The target is the group 1 truncated hemoglobin from Shimazuella.

Target sequence: MEDESIYDSFGGEKTIAAIVHEFHHLLVTDEKLAHYFQDVNLNHLRIGQMTLLIIYLFGGPNRYHGKNMREIHKGLYISSEAYERAVTHFKKAMKKYNTPIRLMAKVEALLRGVKPHIVMK

Starting minibinder sequence: MKKLTWDEVIKKAKKLVKKYPNSKLFEAVLQFIIALKKNKDKEMYEFLKDVAEFYIEENGDPEINKDLKELLKQVEKVFKKEQ

Modelled complex:
């Protein structure tokens, strides 16, 4: 219990996948962020790849074979403000699926740890 | 002679979380170490190193950077024993 991964704390991939699906919805409908997601034909692929990457980062099985976090965001020039909006959306998605406050805090800490790899790339 | 273990590395990371309660860095590193203990894969190890090295380059706090470097050396020791 004390050394339980975030993945195990969610009880596996099902809830994580639902959270990522909601997260993607919030991202693409945010008018300040929508320009990063203009090709709607890629939505299904993006949701799938995001889900695999997030499962892996949470300590779940490594089924992700795409570009690493830094390479995914390279050339997008994501501002600190845009990143904080994305974090807020992920928190909203976790709240929708009744994520316990302590687990949400662990996820938020992890997202803040990766911020330097994402912002202004 | 007592060998360094994942549990001892996690205990050190937890102490650093308490030492720096206004920083989220060591909580993030702790979560990555827990994930690395479970998955034991080189990609997660290299990702953890990248996150930590980038933070060291950006923040400039010599005490935090010293503690982070020491923690990473312990992670490296335990990870390489299992390769």
């Amino acid at each position: 219990m004390e050394d339980e991964s975030i993945y195990d704390s969610f009880g596996g991939e099902k809830t994580i996948a639902a959270i990522v699906h909601e997260f993607h919805h919030l991202l693409v409908t945010d008018e300040k962020l929508a320009h990063y997601f203009q090709d709607v034909n890629l939505n299904h692929l993006r949701i799938g790849q995001m889900t695999l990457l997030i499962i892996y980062l949470f300590g779940g099985p490594n089924r992700y074979h795409g570009k690493n976090m830094r390479e995914i965001h390279k050339g997008l020039y994501i501002s600190s403000e845009a990143y904080e909006r994305a974090v807020t959306h992920f928190k909203k998605a976790m709240k929708k699926y009744n994520t316990p406050i302590r687990l949400m805090a662990k996820v938020e800490a992890l997202l803040r740890g990766v911020k330097p790899h994402i912002v202004m790339k | 002679m007592k060998k360094l273990t994942w549990d001892e590395v996690i205990k050190k990371a937890k102490k650093l979380v308490k030492k720096y309660p206004n920083s989220k860095l060591f909580e993030a590193v702790l979560q990555f170490i827990i994930a690395l203990k479970k998955n034991k894969d080189k990609e997660m190890y290299e990702f953890l190193k990248d996150v930590a090295e980038f933070y060291i380059e950006e923040n400039g706090d010599p005490e935090i950077n010293k503690d982070l470097k020491e923690l990473l050396k312990q992670v490296e020791k335990v990870f390489k024993k299992e390769q």

All structures and outcomes described here are computed, and none rests on a binding measurement.

## Variant 1: K77E

K77E leaves predicted binding about level with the starting design, which remains the running best. Binder position 77 lies in helix 4, and neither lysine nor glutamate there keeps up a contact with the target, which probably explains why reversing the charge matters so little.

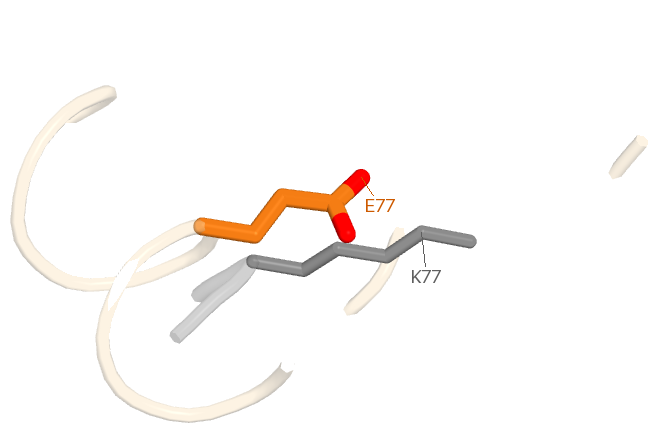
K77E, with the old side chain in gray and the new one in orange; target residues, blue in close-ups, are too distant to appear here. In every panel, a dashed line is a polar contact in that particular model; the description keeps to bonds found in a majority of the models.

## Variant 2: F54L

With F54L, the design is neither a better nor a poorer predicted binder. In binder helix 3, Phe54 rests against target Pro116, and leucine keeps that contact while also meeting target His117. The aromatic ring appears dispensable, but the edit is not kept.

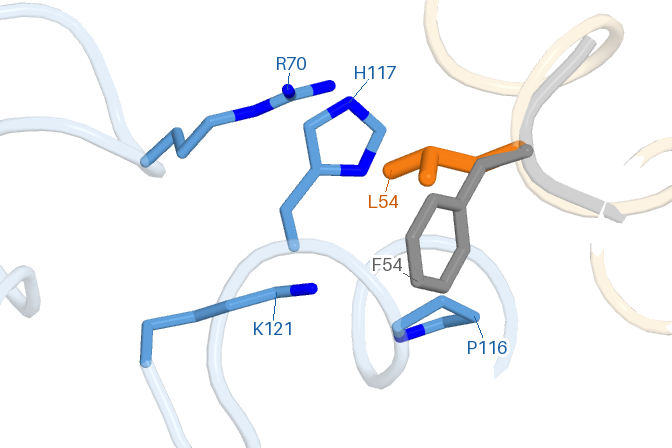
F54L beside target Arg70, Pro116, His117 and Lys121.

## Variant 3: D7L+D41E

D7L+D41E gives a far poorer predicted binder. Before the edits, binder Asp7 in helix 1 lies near the like-charged target Asp3, while the binder's loop residue Asp41 hydrogen-bonds to and leans on target Tyr56. The variant cannot be placed reliably on the target. Glutamate's extra methylene may spoil the loop's fit, although an effect of Leu7 cannot be excluded.

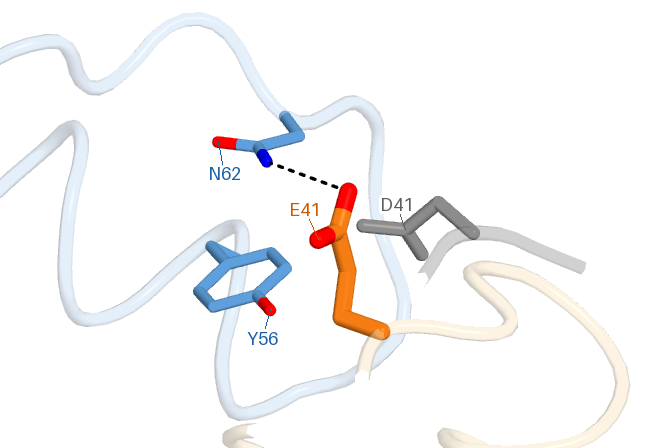
D41E with target Tyr56 and Asn62.

## Variant 4: E43K+F47L

Predicted binding is essentially unchanged by E43K+F47L, and the pair is set aside. In binder helix 3, Lys43 gives up the hydrogen bond from Glu43 to target Asn62, which binder Asp41 now engages. Binder Leu47 retains the contact of Phe47 with target Val114 but exchanges target Leu57 for His117. These gains and losses may offset each other.

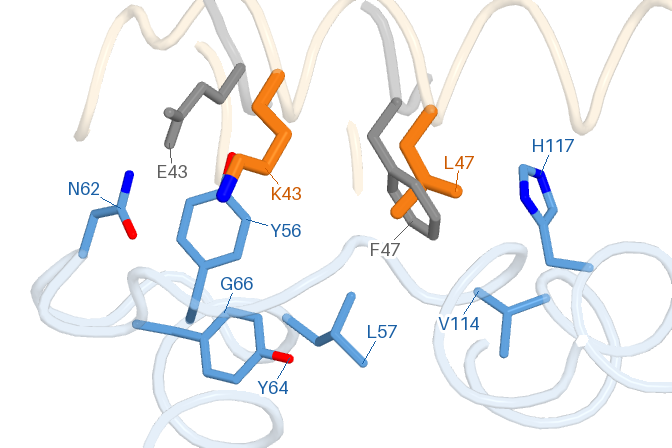
E43K+F47L among target residues including Tyr56, Leu57, Asn62, Val114 and His117.

## Variant 5: K14P+K24R

The K14P+K24R variant is a poorer predicted binder. In the running best, binder Lys14 forms a salt bridge with target Asp3, and binder Lys24 in helix 2 lies against target Ala109 and Arg112. The new contacts are uncertain. Proline cannot form the salt bridge and may distort helix 1, but its effect is not separated from that of arginine.

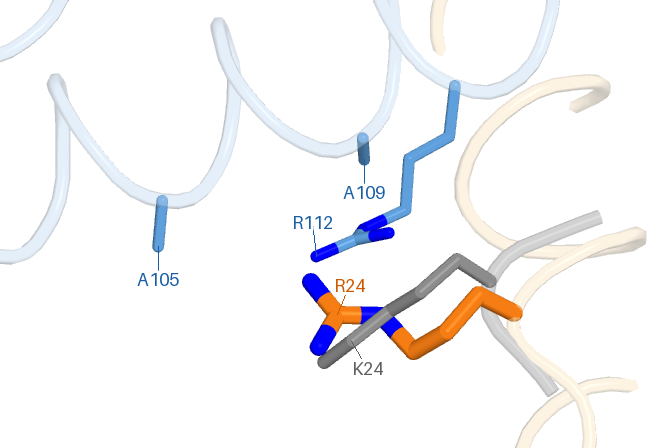
K24R near target Ala105, Ala109 and Arg112.

## Variant 6: I10L+N39A

I10L+N39A yields a poorer predicted binder. In binder helix 1, Leu10 presses on target Asp3, which Ile10 only grazes. In helix 2, Ala39 loses the hydrogen bond from Asn39 to the backbone of target Gly60. Crowding a carboxylate with a nonpolar group could contribute, as could leaving the target loop without this polar neighbor.

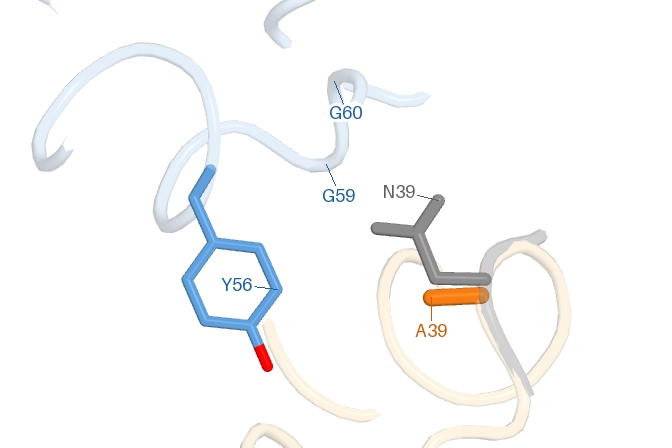
N39A with target Tyr56, Gly59 and Gly60.

## Variant 7: Q31L+E43D

As a predicted binder, Q31L+E43D is on a par with the running best and does not replace it. Binder Leu31 in helix 2 keeps the contacts of Gln31 with target Ile6 and Lys106 and adds Leu110. The shorter binder Asp43 only brushes target Asn62, and binder Asp41 takes over the hydrogen bond. Binder Lys38 and Asn39 lose their bonds to the backbone of target Gly59 and Gly60, perhaps cancelling any gain in packing.

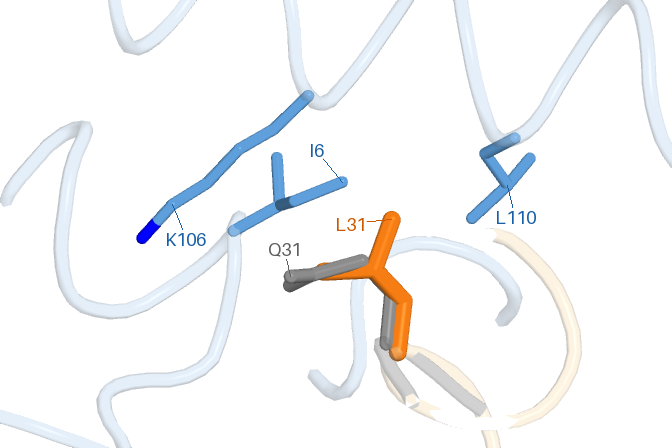
Q31L beside target Ile6, Lys106 and Leu110.

## Variant 8: E43L

E43L alone makes the design a far poorer predicted binder. Leucine cannot reproduce the hydrogen bond from binder Glu43 to target Asn62, and no dependable arrangement of the complex emerges. The variants with lysine or aspartate here also lack that bond yet hold level, so the position seems to need a hydrophilic side chain more than the bond itself.

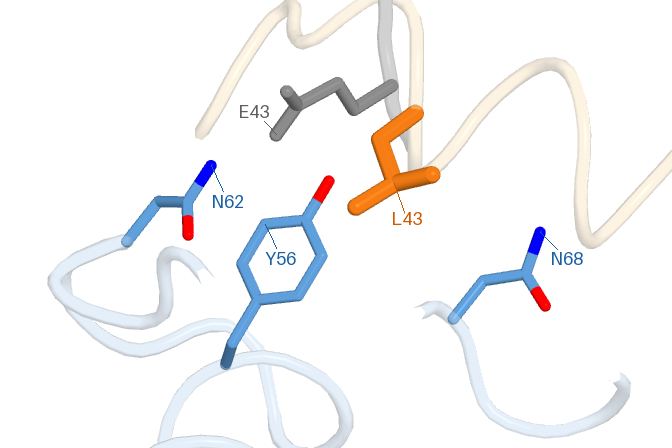
E43L with target Tyr56, Asn62 and Asn68.

## Variant 9: N39M+M44F

Combining N39M+M44F produces a poorer predicted binder. Binder Met39 trades a hydrogen bond for packing against target Tyr56 and Gly59. In binder helix 3, Phe44 preserves the packing and backbone hydrogen bond of Met44 with target Tyr56 and also reaches Leu57. However, binder Phe47 loses target Val114, and binder Lys38 and Val51 lose hydrogen bonds, suggesting that the added bulk displaces neighbors.

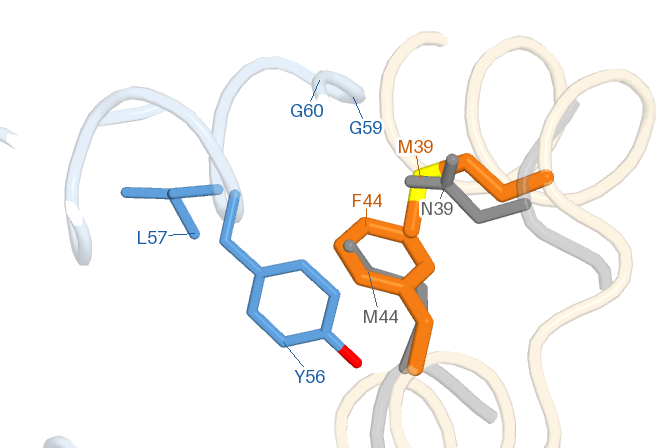
N39M+M44F against target Tyr56, Leu57, Gly59 and Gly60.

## Variant 10: Q31E

Q31E is a poorer predicted binder than the running best. Binder Gln31 contacts target Ile6 and Lys106, whereas the glutamate variant has no trustworthy placement. Because the two side chains are similar in shape and leucine is tolerated in variant 7, the likely cost is a negative charge in a partly nonpolar site, despite the nearby lysine.

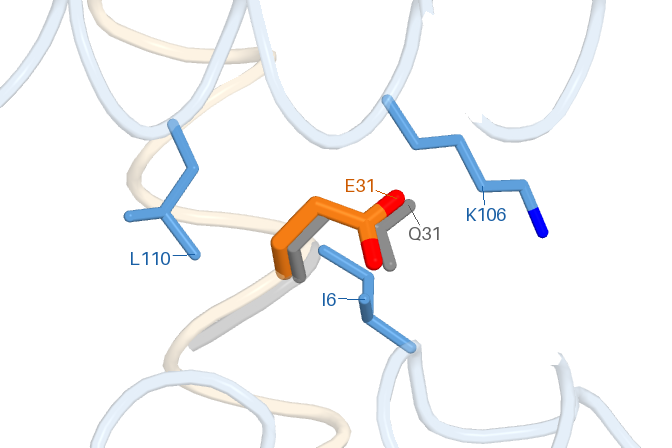
Q31E near target Ile6, Lys106 and Leu110.

## Variant 11: K24Y+K81R

K24Y+K81R is a far better predicted binder and becomes the running best. Like the lysine it replaces, binder Tyr24 lies against target Ala109 and Arg112, but it offers a broad ring and puts no positive charge beside the arginine. Binder Phe47 also gains target Met69. Position 81 in binder helix 4 has no lasting target contact before or after, so tyrosine is the likelier cause, though it is not tested alone.

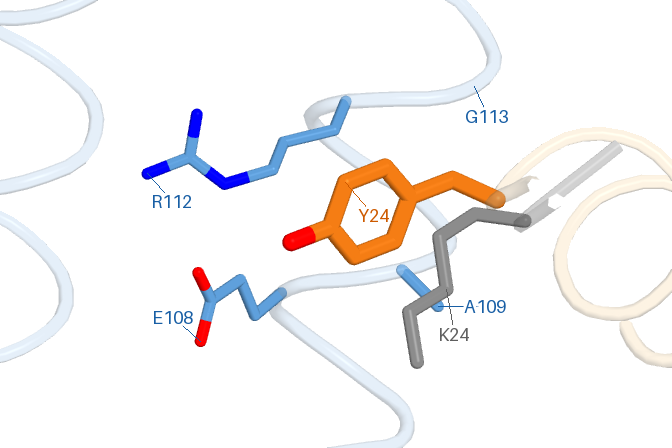
K24Y with target Glu108, Ala109, Arg112 and Gly113.

## Variant 12: Y24D+Q31V

Applied to the new running best, Y24D+Q31V gives a much poorer predicted binder. Its position on the target is unresolved. Aspartate removes the binder ring that covers target Ala109 and Arg112. Valine, short and β-branched, may fail to reach target Ile6 and Lys106 as binder Gln31 does. Neither replacement favors a helix, so helix 2 itself may suffer.

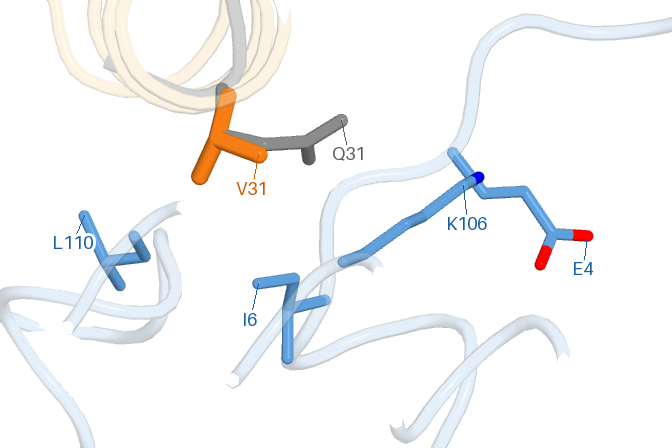
Q31V beside target Glu4, Ile6, Lys106 and Leu110.

## Variant 13: A35N+Y55N

With A35N+Y55N the design is a better predicted binder, and both edits are carried forward. In binder helix 2, Ala35 scarcely reaches target Gly59, whereas Asn35 rests on it and hydrogen-bonds to the backbone of target Leu57. In binder helix 3, Tyr55 has no stable target partner, while Asn55 bonds to the backbone of target Gly113 and contacts Pro116. Short amides seem well suited to these accessible backbone groups, although their separate contributions are unknown.

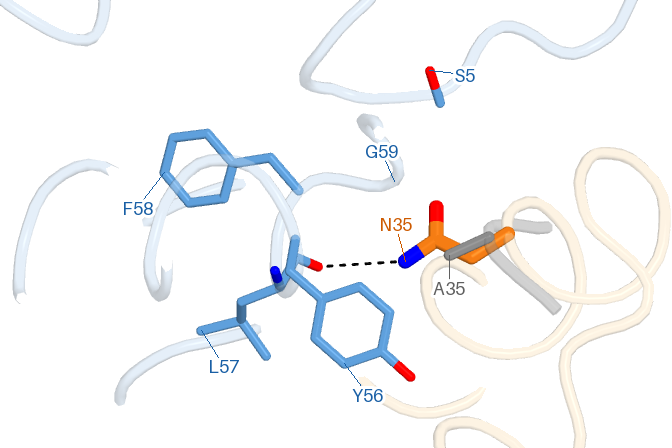
A35N among target Ser5, Tyr56, Leu57, Phe58 and Gly59.

## Variant 14: K77E

In this background, K77E makes no appreciable difference to predicted binding and is not retained. Binder position 77 still does not engage the target with either charge, consistent with a site outside the interface.

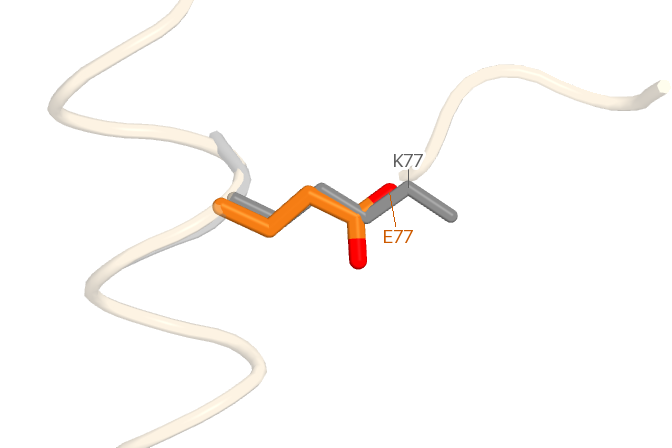
K77E, with no target residue near enough to be drawn.

## Variant 15: F54S

F54S makes a better predicted binder and joins the running best. By this stage, binder Phe54 touches target Arg70, Pro116, His117 and Lys121, of which serine keeps only Pro116 and His117. Reduced contact does not by itself explain the gain. A small polar group may suit the charged surroundings better than a large nonpolar one, which would also fit the neutral result for leucine.

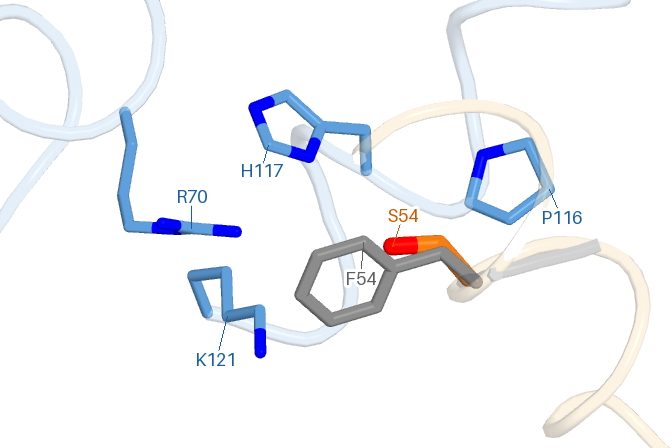
F54S with target Arg70, Pro116, His117 and Lys121.

## Variant 16: A28F+D50Y

The pair A28F+D50Y results in a far poorer predicted binder. In binder helix 2, Ala28 sits against target Leu110, and phenylalanine extends to Gly113 as well. In binder helix 3, Tyr50 contacts target Arg70 and His117 but forfeits the salt bridge from Asp50 to Arg70. Binder Phe32 and Val51 both lose target Val114. A wedge effect at position 28, the missing charge pair, or both could be responsible.

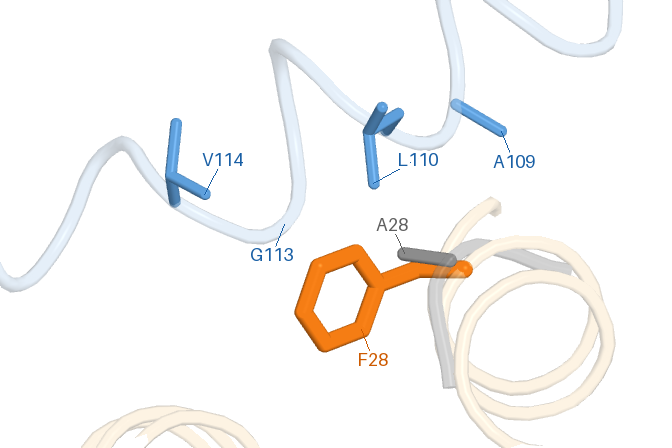
A28F against target Ala109, Leu110, Gly113 and Val114.

## Variant 17: A28T+I34N

A28T+I34N is a much poorer predicted binder than the running best. Binder Thr28 keeps target Leu110, reaches Gly113 and hydrogen-bonds to the backbone of Ala109. Further along binder helix 2, Asn34 retains the contact of Ile34 with target Asp3 but loses Ser5. Binder Tyr24 and Phe32 part from target Glu108 and Leu110, respectively. The added hydrogen bonding apparently fails to repay the disturbed packing, and neither edit can be singled out.

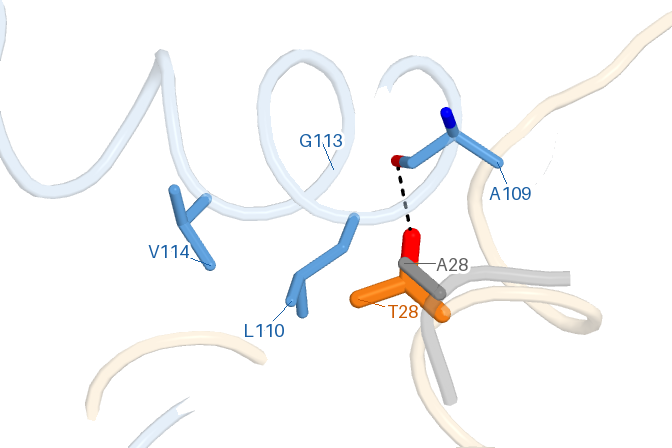
A28T beside target Ala109, Leu110, Gly113 and Val114.

## Final design

The overall best is variant 15, which carries K24Y+A35N+F54S+Y55N+K81R. It is a far better predicted binder than the starting design, and its interface is modelled with confidence.

Final sequence: MKKLTWDEVIKKAKKLVKKYPNSYLFEAVLQFIINLKKNKDKEMYEFLKDVAESNIEENGDPEINKDLKELLKQVEKVFKREQ

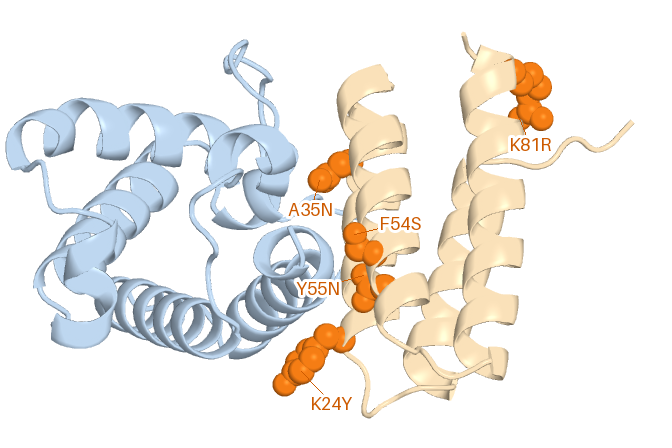
The whole final complex, with the target in pale blue, the binder in pale orange and the side chains that differ from the start as orange spheres.

## What this target wants from a binder

The predictions favor an interface carried by binder helices 2 and 3 and the loop between them. At its nonpolar center, binder Ala28, Phe32, Phe47 and Val51 together cover target Leu57, Met69, Leu110, Val114 and His117. Binder Asp41 and Met44 hold target Tyr56, and salt bridges join binder Lys14, Lys38 and Asp50 to target Asp3, Asp8 and Arg70, respectively.

Around this center, the favored binder has a tyrosine at 24 against target Glu108, Ala109 and Arg112, asparagines at 35 and 55 that bond to the target backbone, and a small polar residue at 54. Binder position 43 appears to need a hydrophilic side chain, with either charge tolerated, and position 31 accepts uncharged glutamine or leucine.

Single edits argue against leucine at 43 and glutamate at 31. Less certainly, because the edits come in pairs, the predictions also disfavor proline at 14, aspartate at 24, larger residues at 28, valine at 31, and replacement of binder Ile34, Asn39, Asp41, Met44 or Asp50. They favor new contacts that leave the existing nonpolar packing intact.